Mutating a minibinder against the bacterial excinuclease ATPase subunit

Target sequence: MKKLLVLAGVCALALNLSARDDVHHFSIEEALSSPKAKGVLDPNIKLSFGSGTKGGIIKSGLTANKKTNAFNKSDKEACEWAFLSAVKTFQERAVKEGGTRVVNLTGYYKKQPFDSKTQFQCGAGALMAGVTLKGDIAK

Starting binder: DNFMREAEEMLEEIMQMLMAAVEEAGVPAEAMLQLFEMVLRNLLNEVRDMNDMEDDDEDEEGVSLEKVEALMRRMRRKFKRKLKKYEASQ

Predicted starting complex, target first:
């Protein structure tokens, strides 16, 4: 049993290491309401996903490309961590700039736009999962 | 630095798995060292794609590439020493 589990793990790592980039779409609401989000997000900085917000913008066109450890995690769990890390990065920047909102948050994974109010895009590999968000800081 | 700590933890876990393959399943140590080198190369490539924030006013860099390369050198040496210690004990 233990030898087989070890060999299976090594084989899986070797097979996936060079080629895997599985692109997923997961629920924004599910990620933001998850128990893991409680320890990450700043409740004082409001978030608005999808394009279309024009008022109050004090800094625009920002991007954050975040990756997280995907080893021994499901793609969904790793992707949610990467997403929350990107959102946290935007919230920290909002505080630095004196803003109270992060708006026009859209996907920008590998520079490909993904404009959704309900889903985020994530690329998952054997070692890392990545989320790229583009967005603006507002008051 | 959360990324550096997570990266080190990930590399330690992978190293433990590869050591177990050698010690318990008899996989050749050289094969596991080659696989570990591939892991390190993959991690470096992933880091080169990261940033914490990018804007027009100033360059902001995410994780320090220098720190990641130092971690990789340290982990490579550690794995090689573990393999040599195991082989000497056989």

All structures and binding changes here are computed by a model, not measured.

1. Binder Asn42 touches target Leu17 and Leu127, binder Asn51 shares a backbone hydrogen bond with target Asn65, and binder Glu61 has no steady partner. What do p.Asn42Arg, p.Asn51Gln and p.Glu61Asp do? By the model, this design is more likely to bind and becomes the incumbent, the base for subsequent mutations. Positions 42 and 51 lose their hydrogen bonds, but Arg42 adds target Ala19 and Ala126, and in a shifted pose binder Glu46 hydrogen-bonds to the latter's backbone. Arginine's reach may contribute, though no mutation is isolated.

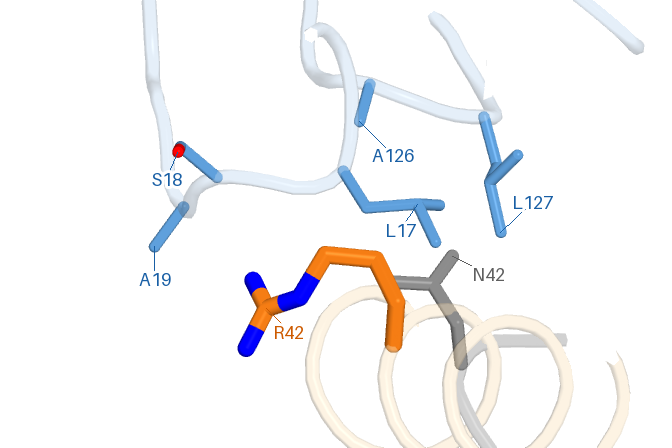
p.Asn42Arg near target Leu17, Ala19, Ala126 and Leu127, with the old side chain gray, the new orange and target residues blue. Throughout, dashed lines are the polar contacts of just the one model drawn; only those that persist from model to model count as bonds in the text.

2. Binder Val47 rests on target Met128, while binder Asp52 grazes target Asn65 and Lys111. How do p.Val47Ile and p.Asp52Gly fare? The model finds binding more likely, so both are kept. Ile47 retains its partner, and Gly52 has no steady one. A larger hydrophobic side chain or a more flexible loop could be responsible.

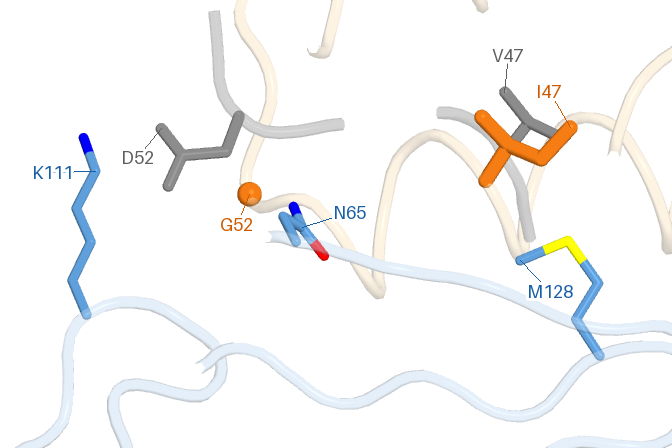
p.Val47Ile and p.Asp52Gly with target Asn65, Lys111 and Met128.

3. Binder Arg42 spans target Leu17, Ala19, Ala126 and Leu127, whereas binder Leu65 lies outside the interface. What follows from p.Arg42Asn and p.Leu65Met? Binding is predicted to be less likely, and the incumbent stays. Asn42 misses both alanines, suggesting that length helps bridge these two target loops.

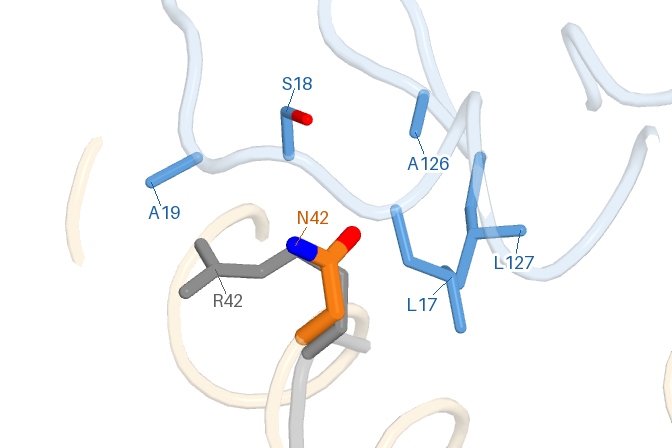
p.Arg42Asn beside target Leu17, Ala19, Ala126 and Leu127.

4. Binder Ala21 brushes target Val6 and Val10, and binder Glu24 forms a salt bridge with target Lys2. What about p.Ala21Ser with p.Glu24Arg? The variant is about as likely to bind, by the model, and is not kept. Ser21 makes the same light contacts, while Arg24 puts positive charge beside the lysine. That salt bridge appears dispensable.

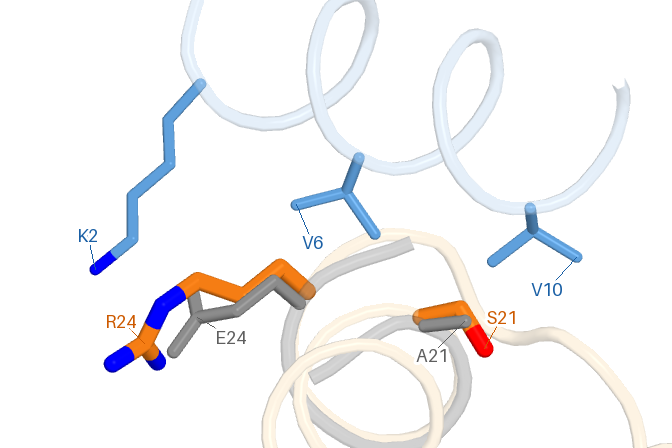
p.Glu24Arg and p.Ala21Ser with target Lys2, Val6 and Val10.

5. Binder Glu46 hydrogen-bonds to the backbone of target Ala126, Leu127 and Met128, while binder Asp49 and Asp59 pair with target Lys110 and Lys67, respectively. What happens with p.Glu46Ile, p.Asp49Glu and p.Asp59His? The model rates binding far less likely, so the incumbent remains. No reliable pose emerges. Isoleucine's side chain cannot accept hydrogen bonds, one plausible cause among three mutations.

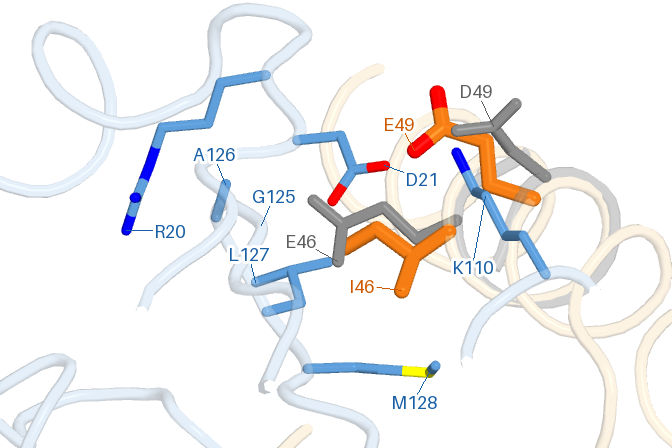
p.Glu46Ile and p.Asp49Glu overlaid on the earlier pose, near target Lys110 and Gly125 through Met128.

6. Binder Leu18 leans on target Val10, and binder Glu24 pairs with target Lys2. How do p.Leu18Lys and p.Glu24Tyr compare? They make predicted binding far less likely and are dropped. The binder cannot be placed with confidence. Since position 24 tolerates arginine, charge at hydrophobic position 18 is the stronger suspect, though tyrosine may contribute.

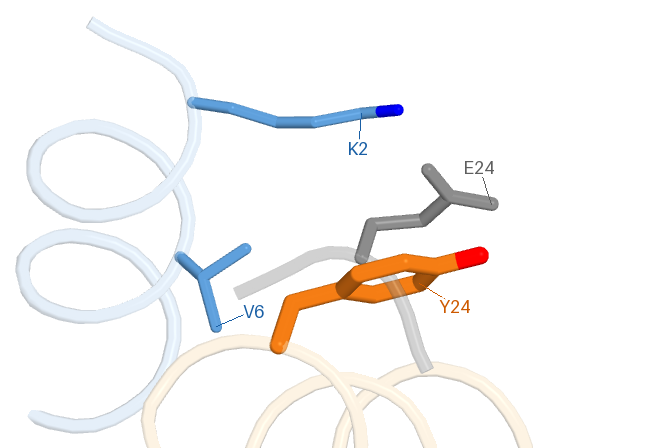
p.Glu24Tyr near target Lys2 and Val6.

7. Binder Phe3 touches target Lys67, Thr68 and Met128, and binder Met10 touches target Asn69, Phe71 and Leu127. What comes of p.Phe3Arg with p.Met10Trp? By the model, this design is far less likely to bind, and it is set aside. Its placement is uncertain, but added charge or bulk could disrupt this largely hydrophobic packing.

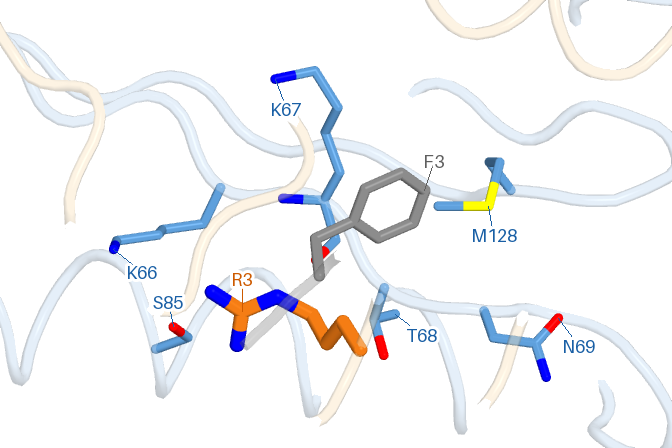
p.Phe3Arg with target Lys67, Thr68 and Met128.

8. Binder Ala25 meets target Lys3 and Leu7, and binder Asp61 pairs with target Lys66. What do p.Ala25Tyr and p.Asp61Tyr change? Modelled binding becomes far less likely, leaving the incumbent in place. Tyr25 hydrogen-bonds to the backbone of target Lys3 and Leu4, while binder Tyr61 reaches target Thr63, Ala64 and Thr89. Losing the salt bridge and binder Ile47's contact with target Met128 may outweigh these additions.

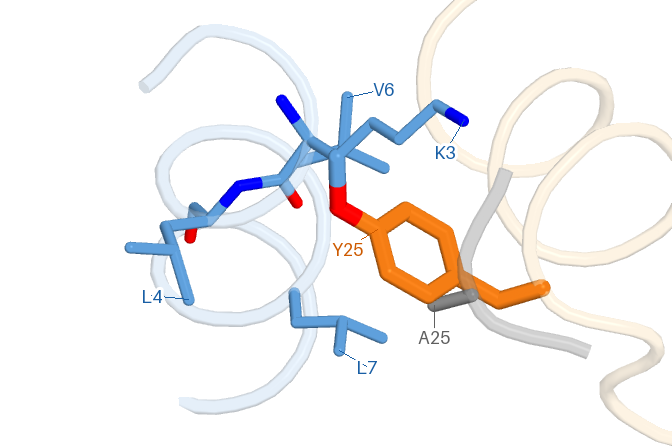
p.Ala25Tyr beside target Lys3, Leu4 and Leu7.

9. Binder Leu43 lies against target Met128, and binder Asp59 pairs with target Lys67. Where do p.Leu43Glu and p.Asp59Ser lead? The design is far less likely to bind, by the model, and neither is retained. Glu43 still touches the methionine, but Ser59 loses the salt bridge. That loss, or charge against a nonpolar surface, could explain the result.

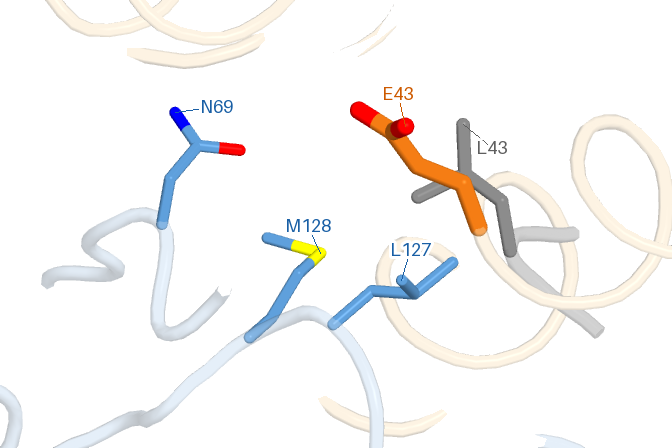
p.Leu43Glu near target Asn69, Leu127 and Met128.

10. Binder Glu6 hydrogen-bonds to target Asn69's backbone, binder Ala21 grazes target Val6 and Val10, and binder Val63 brushes target Lys67. What of p.Glu6Asn, p.Ala21Met and p.Val63Glu? The model judges binding far less likely, so all are discarded. Asn6 loses the bond, and Glu63 has no steady partner. Met21 presses against target Val6, Leu7 and Val10, perhaps crowding out binder Ala25 and Met32, which lose contacts there.

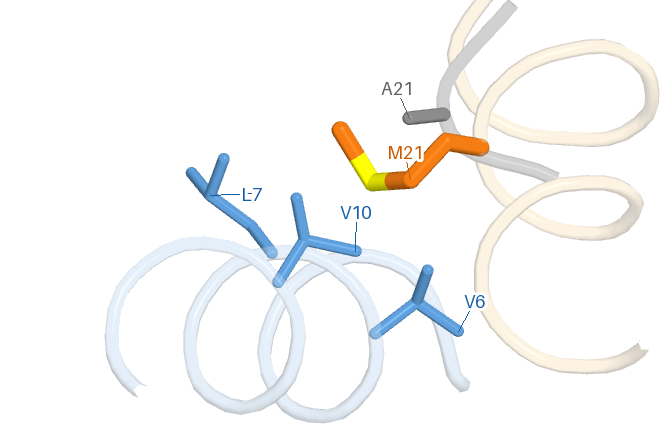
p.Ala21Met with target Val6, Leu7 and Val10.

11. Binder Ala7 has no lasting target contact, and binder Glu13 only skims target Phe71 and Asn72. How do p.Ala7Gln and p.Glu13Ser fare? This design is more likely to bind, by the model, and becomes the incumbent. Ser13 lacks a steady partner, while Gln7 hydrogen-bonds to target Asn69 and rests on target Met128. Its amide and longer side chain plausibly suit this mixed surface, although either mutation may contribute.

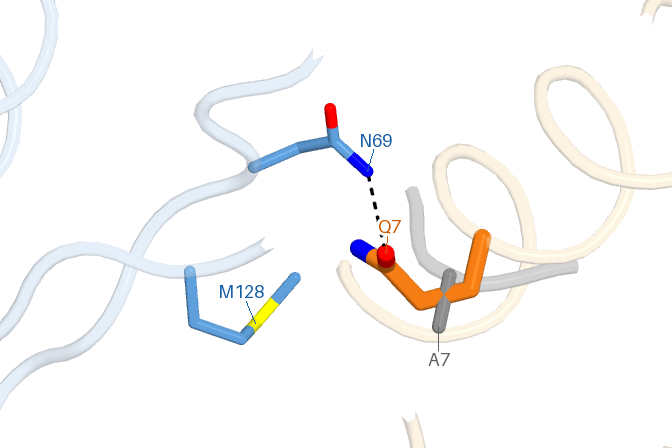
p.Ala7Gln beside target Asn69 and Met128.

12. Binder Ala25 touches target Leu7, and binder Asp59 pairs with target Lys67. What follows from p.Ala25Trp and p.Asp59Tyr? Predicted binding is less likely, and the incumbent stands. Trp25 covers target Lys3, Leu4, Val6 and Leu7, while binder Tyr59 meets target Thr63 and Thr89. As in trial 8, extra aromatic contact may not repay a lost salt bridge.

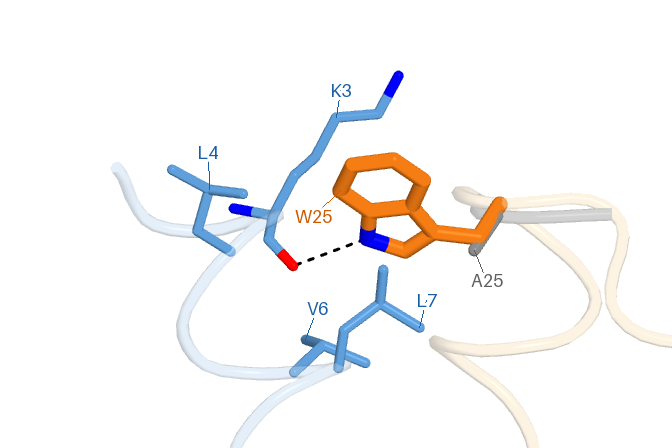
p.Ala25Trp with target Lys3, Leu4, Val6 and Leu7.

13. Binder Gln34, Leu44 and Ser64 make no consistent target contacts. What do p.Gln34Arg, p.Leu44Ala and p.Ser64Asp do? They leave the design far less likely to bind, by the model, and are dropped. The replacements also lack target partners, yet the pose shifts and binder Gln7 loses its hydrogen bond. The effect seems indirect, perhaps through the binder's internal packing.

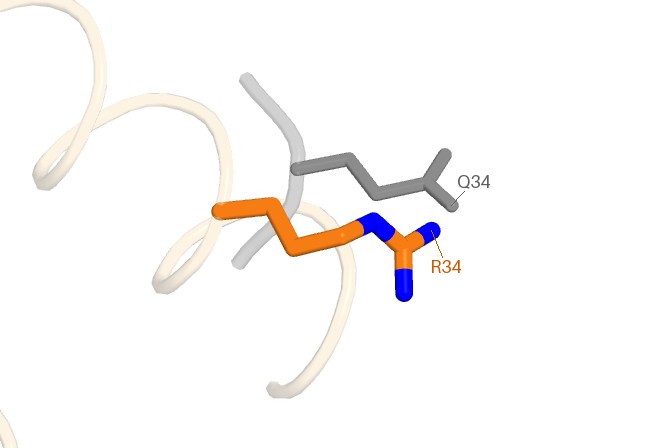
p.Gln34Arg, with no target residue near enough to draw.

14. Binder Ala21 lightly touches target Val6 and Val10, as binder Met38 does target Leu17. What about p.Ala21Lys with p.Met38Val? The model makes binding less likely, so neither carries forward. Val38 settles against the leucine, but Lys21 finds no steady partner, and binder Met17 and Ala20 lose contacts with the target helix. A long, charged residue may fit poorly there.

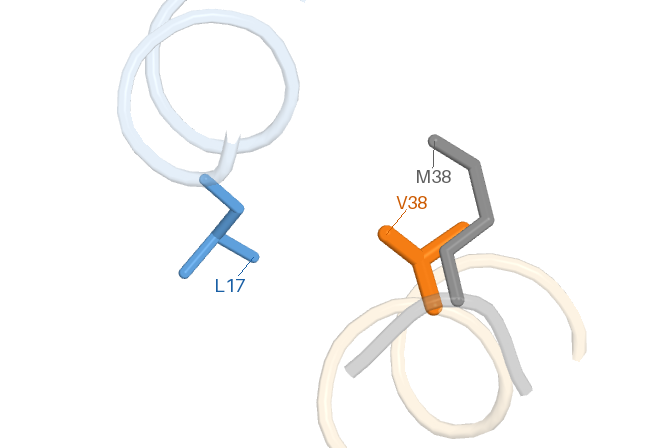
p.Met38Val beside target Leu17.

15. Binder Asn45, Asp57 and Glu58 have no regular target partners. How do p.Asn45Glu, p.Asp57Glu and p.Glu58Asp compare? By the model, the variant is less likely to bind, and the incumbent stays. The new residues remain unengaged, so contacts do not explain this result.

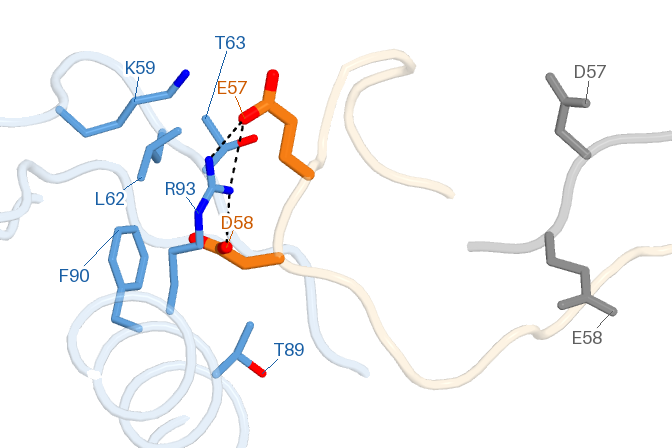
p.Glu58Asp and p.Asp57Glu near target Lys59, Leu62 and Arg93, with the old binder overlaid on the new pose.

16. Binder Phe3 rests on target Lys67 and Met128, and binder Glu6 now only grazes target Asn69. What comes of p.Phe3Ser and p.Glu6Ile? Binding is computed to be far less likely, and both are discarded. Ser3 loses the ring's contacts, Ile6 lies against the asparagine, and binder Gln7 no longer hydrogen-bonds to it. Either loss could loosen this end of the helix.

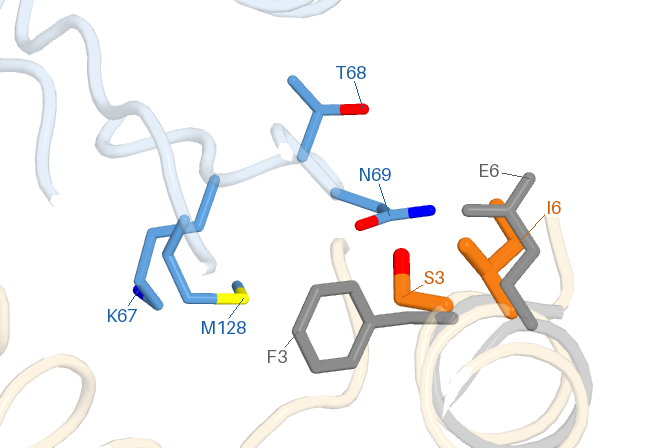
p.Phe3Ser and p.Glu6Ile with target Lys67, Asn69 and Met128.

17. Binder Glu24 now brushes target Lys3, while binder Met32 touches target Val10. What happens with p.Glu24Lys and p.Met32Phe? The design is less likely to bind, by the model, and is not kept. Phe32 retains its partner, Lys24 approaches target Lys2, and binder Leu43 leaves target Leu127. Because arginine is tolerated at 24, the rigid ring seems a likelier cause than repulsion alone.

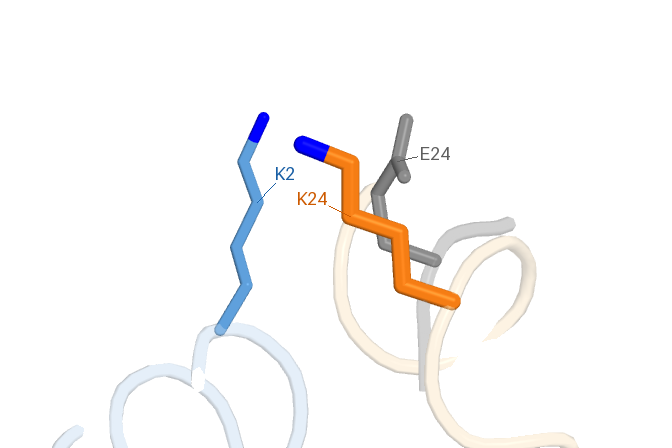
p.Glu24Lys near target Lys2.

18. Binder Arg42 bridges two target loops and hydrogen-bonds to target Leu17's backbone, while binder Asn45 has no steady partner. Where do p.Arg42Asn and p.Asn45Arg lead? The model finds binding far less likely, so the incumbent remains. Arg45 reaches target Ala19, but binder Asn42 loses that bond and target Ala126 and Leu127, and binder Asp49 parts from target Lys110. A nearby arginine apparently cannot substitute for Arg42.

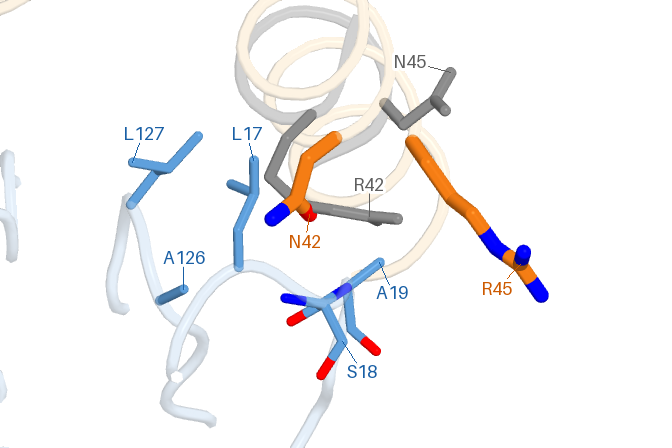
p.Arg42Asn and p.Asn45Arg with target Leu17, Ala19, Ala126 and Leu127.

19. Binder Arg42 holds those same loops, and binder Gln51 skims target Asn65 and Lys67. What do p.Arg42Gln and p.Gln51Glu change? Predicted binding is far less likely, and neither is adopted. Glu51 gains a salt bridge with that lysine, while Gln42 hydrogen-bonds to target Ser18's backbone but misses target Ala19 and Ala126. Shortening position 42 is again a plausible cause.

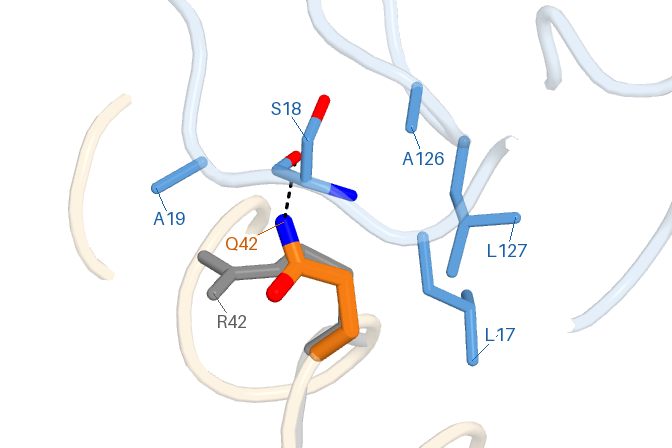
p.Arg42Gln beside target Leu17, Ser18, Ala19, Ala126 and Leu127.

The best design comes from trial 11 and is far more likely to bind than the start, by the model. It carries p.Ala7Gln, p.Glu13Ser, p.Asn42Arg, p.Val47Ile, p.Asn51Gln, p.Asp52Gly and p.Glu61Asp.

Final binder: DNFMREQEEMLESIMQMLMAAVEEAGVPAEAMLQLFEMVLRRLLNEIRDMQGMEDDDEDEDGVSLEKVEALMRRMRRKFKRKLKKYEASQ

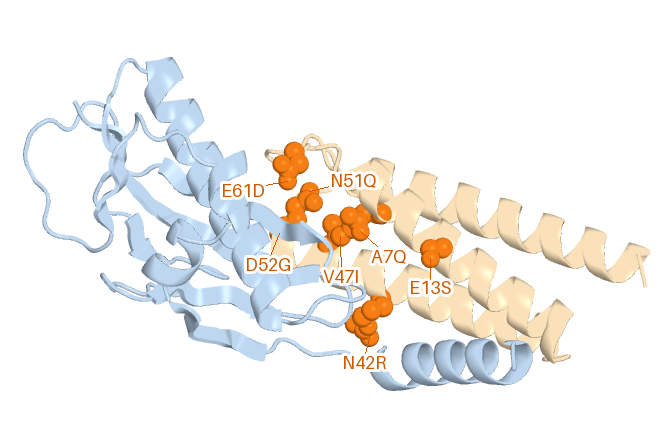
The final complex, with the target pale blue, the binder pale orange and mutated side chains as orange spheres.

The predictions favor hydrophobic cover over two target regions. Binder Ile14, Met17, Leu18, Met32, Leu35 and Val39 line the target stretch from Gly9 to Leu17, while binder Phe3, Met10, Leu43, Ile47 and Met50 surround target Leu127 and Met128. Long polar side chains complete the fit: binder Gln7 hydrogen-bonds to target Asn69, binder Arg42 bridges two loops, and binder Glu46 grips the backbone of target Ala126 through Met128. Aspartates at binder positions 49, 59 and 61 complement target Lys110, Lys67 and Lys66.

Because mutations come in groups, individual preferences remain inferences. The predictions favor keeping binder positions 21 and 25 small, and they argue against charge at 3, 18 or 43, shortening Arg42, or removing the acids at 46, 59 and 61. Extra contacts alone do not assure better predicted binding, and positions outside the interface are not automatically safe to change.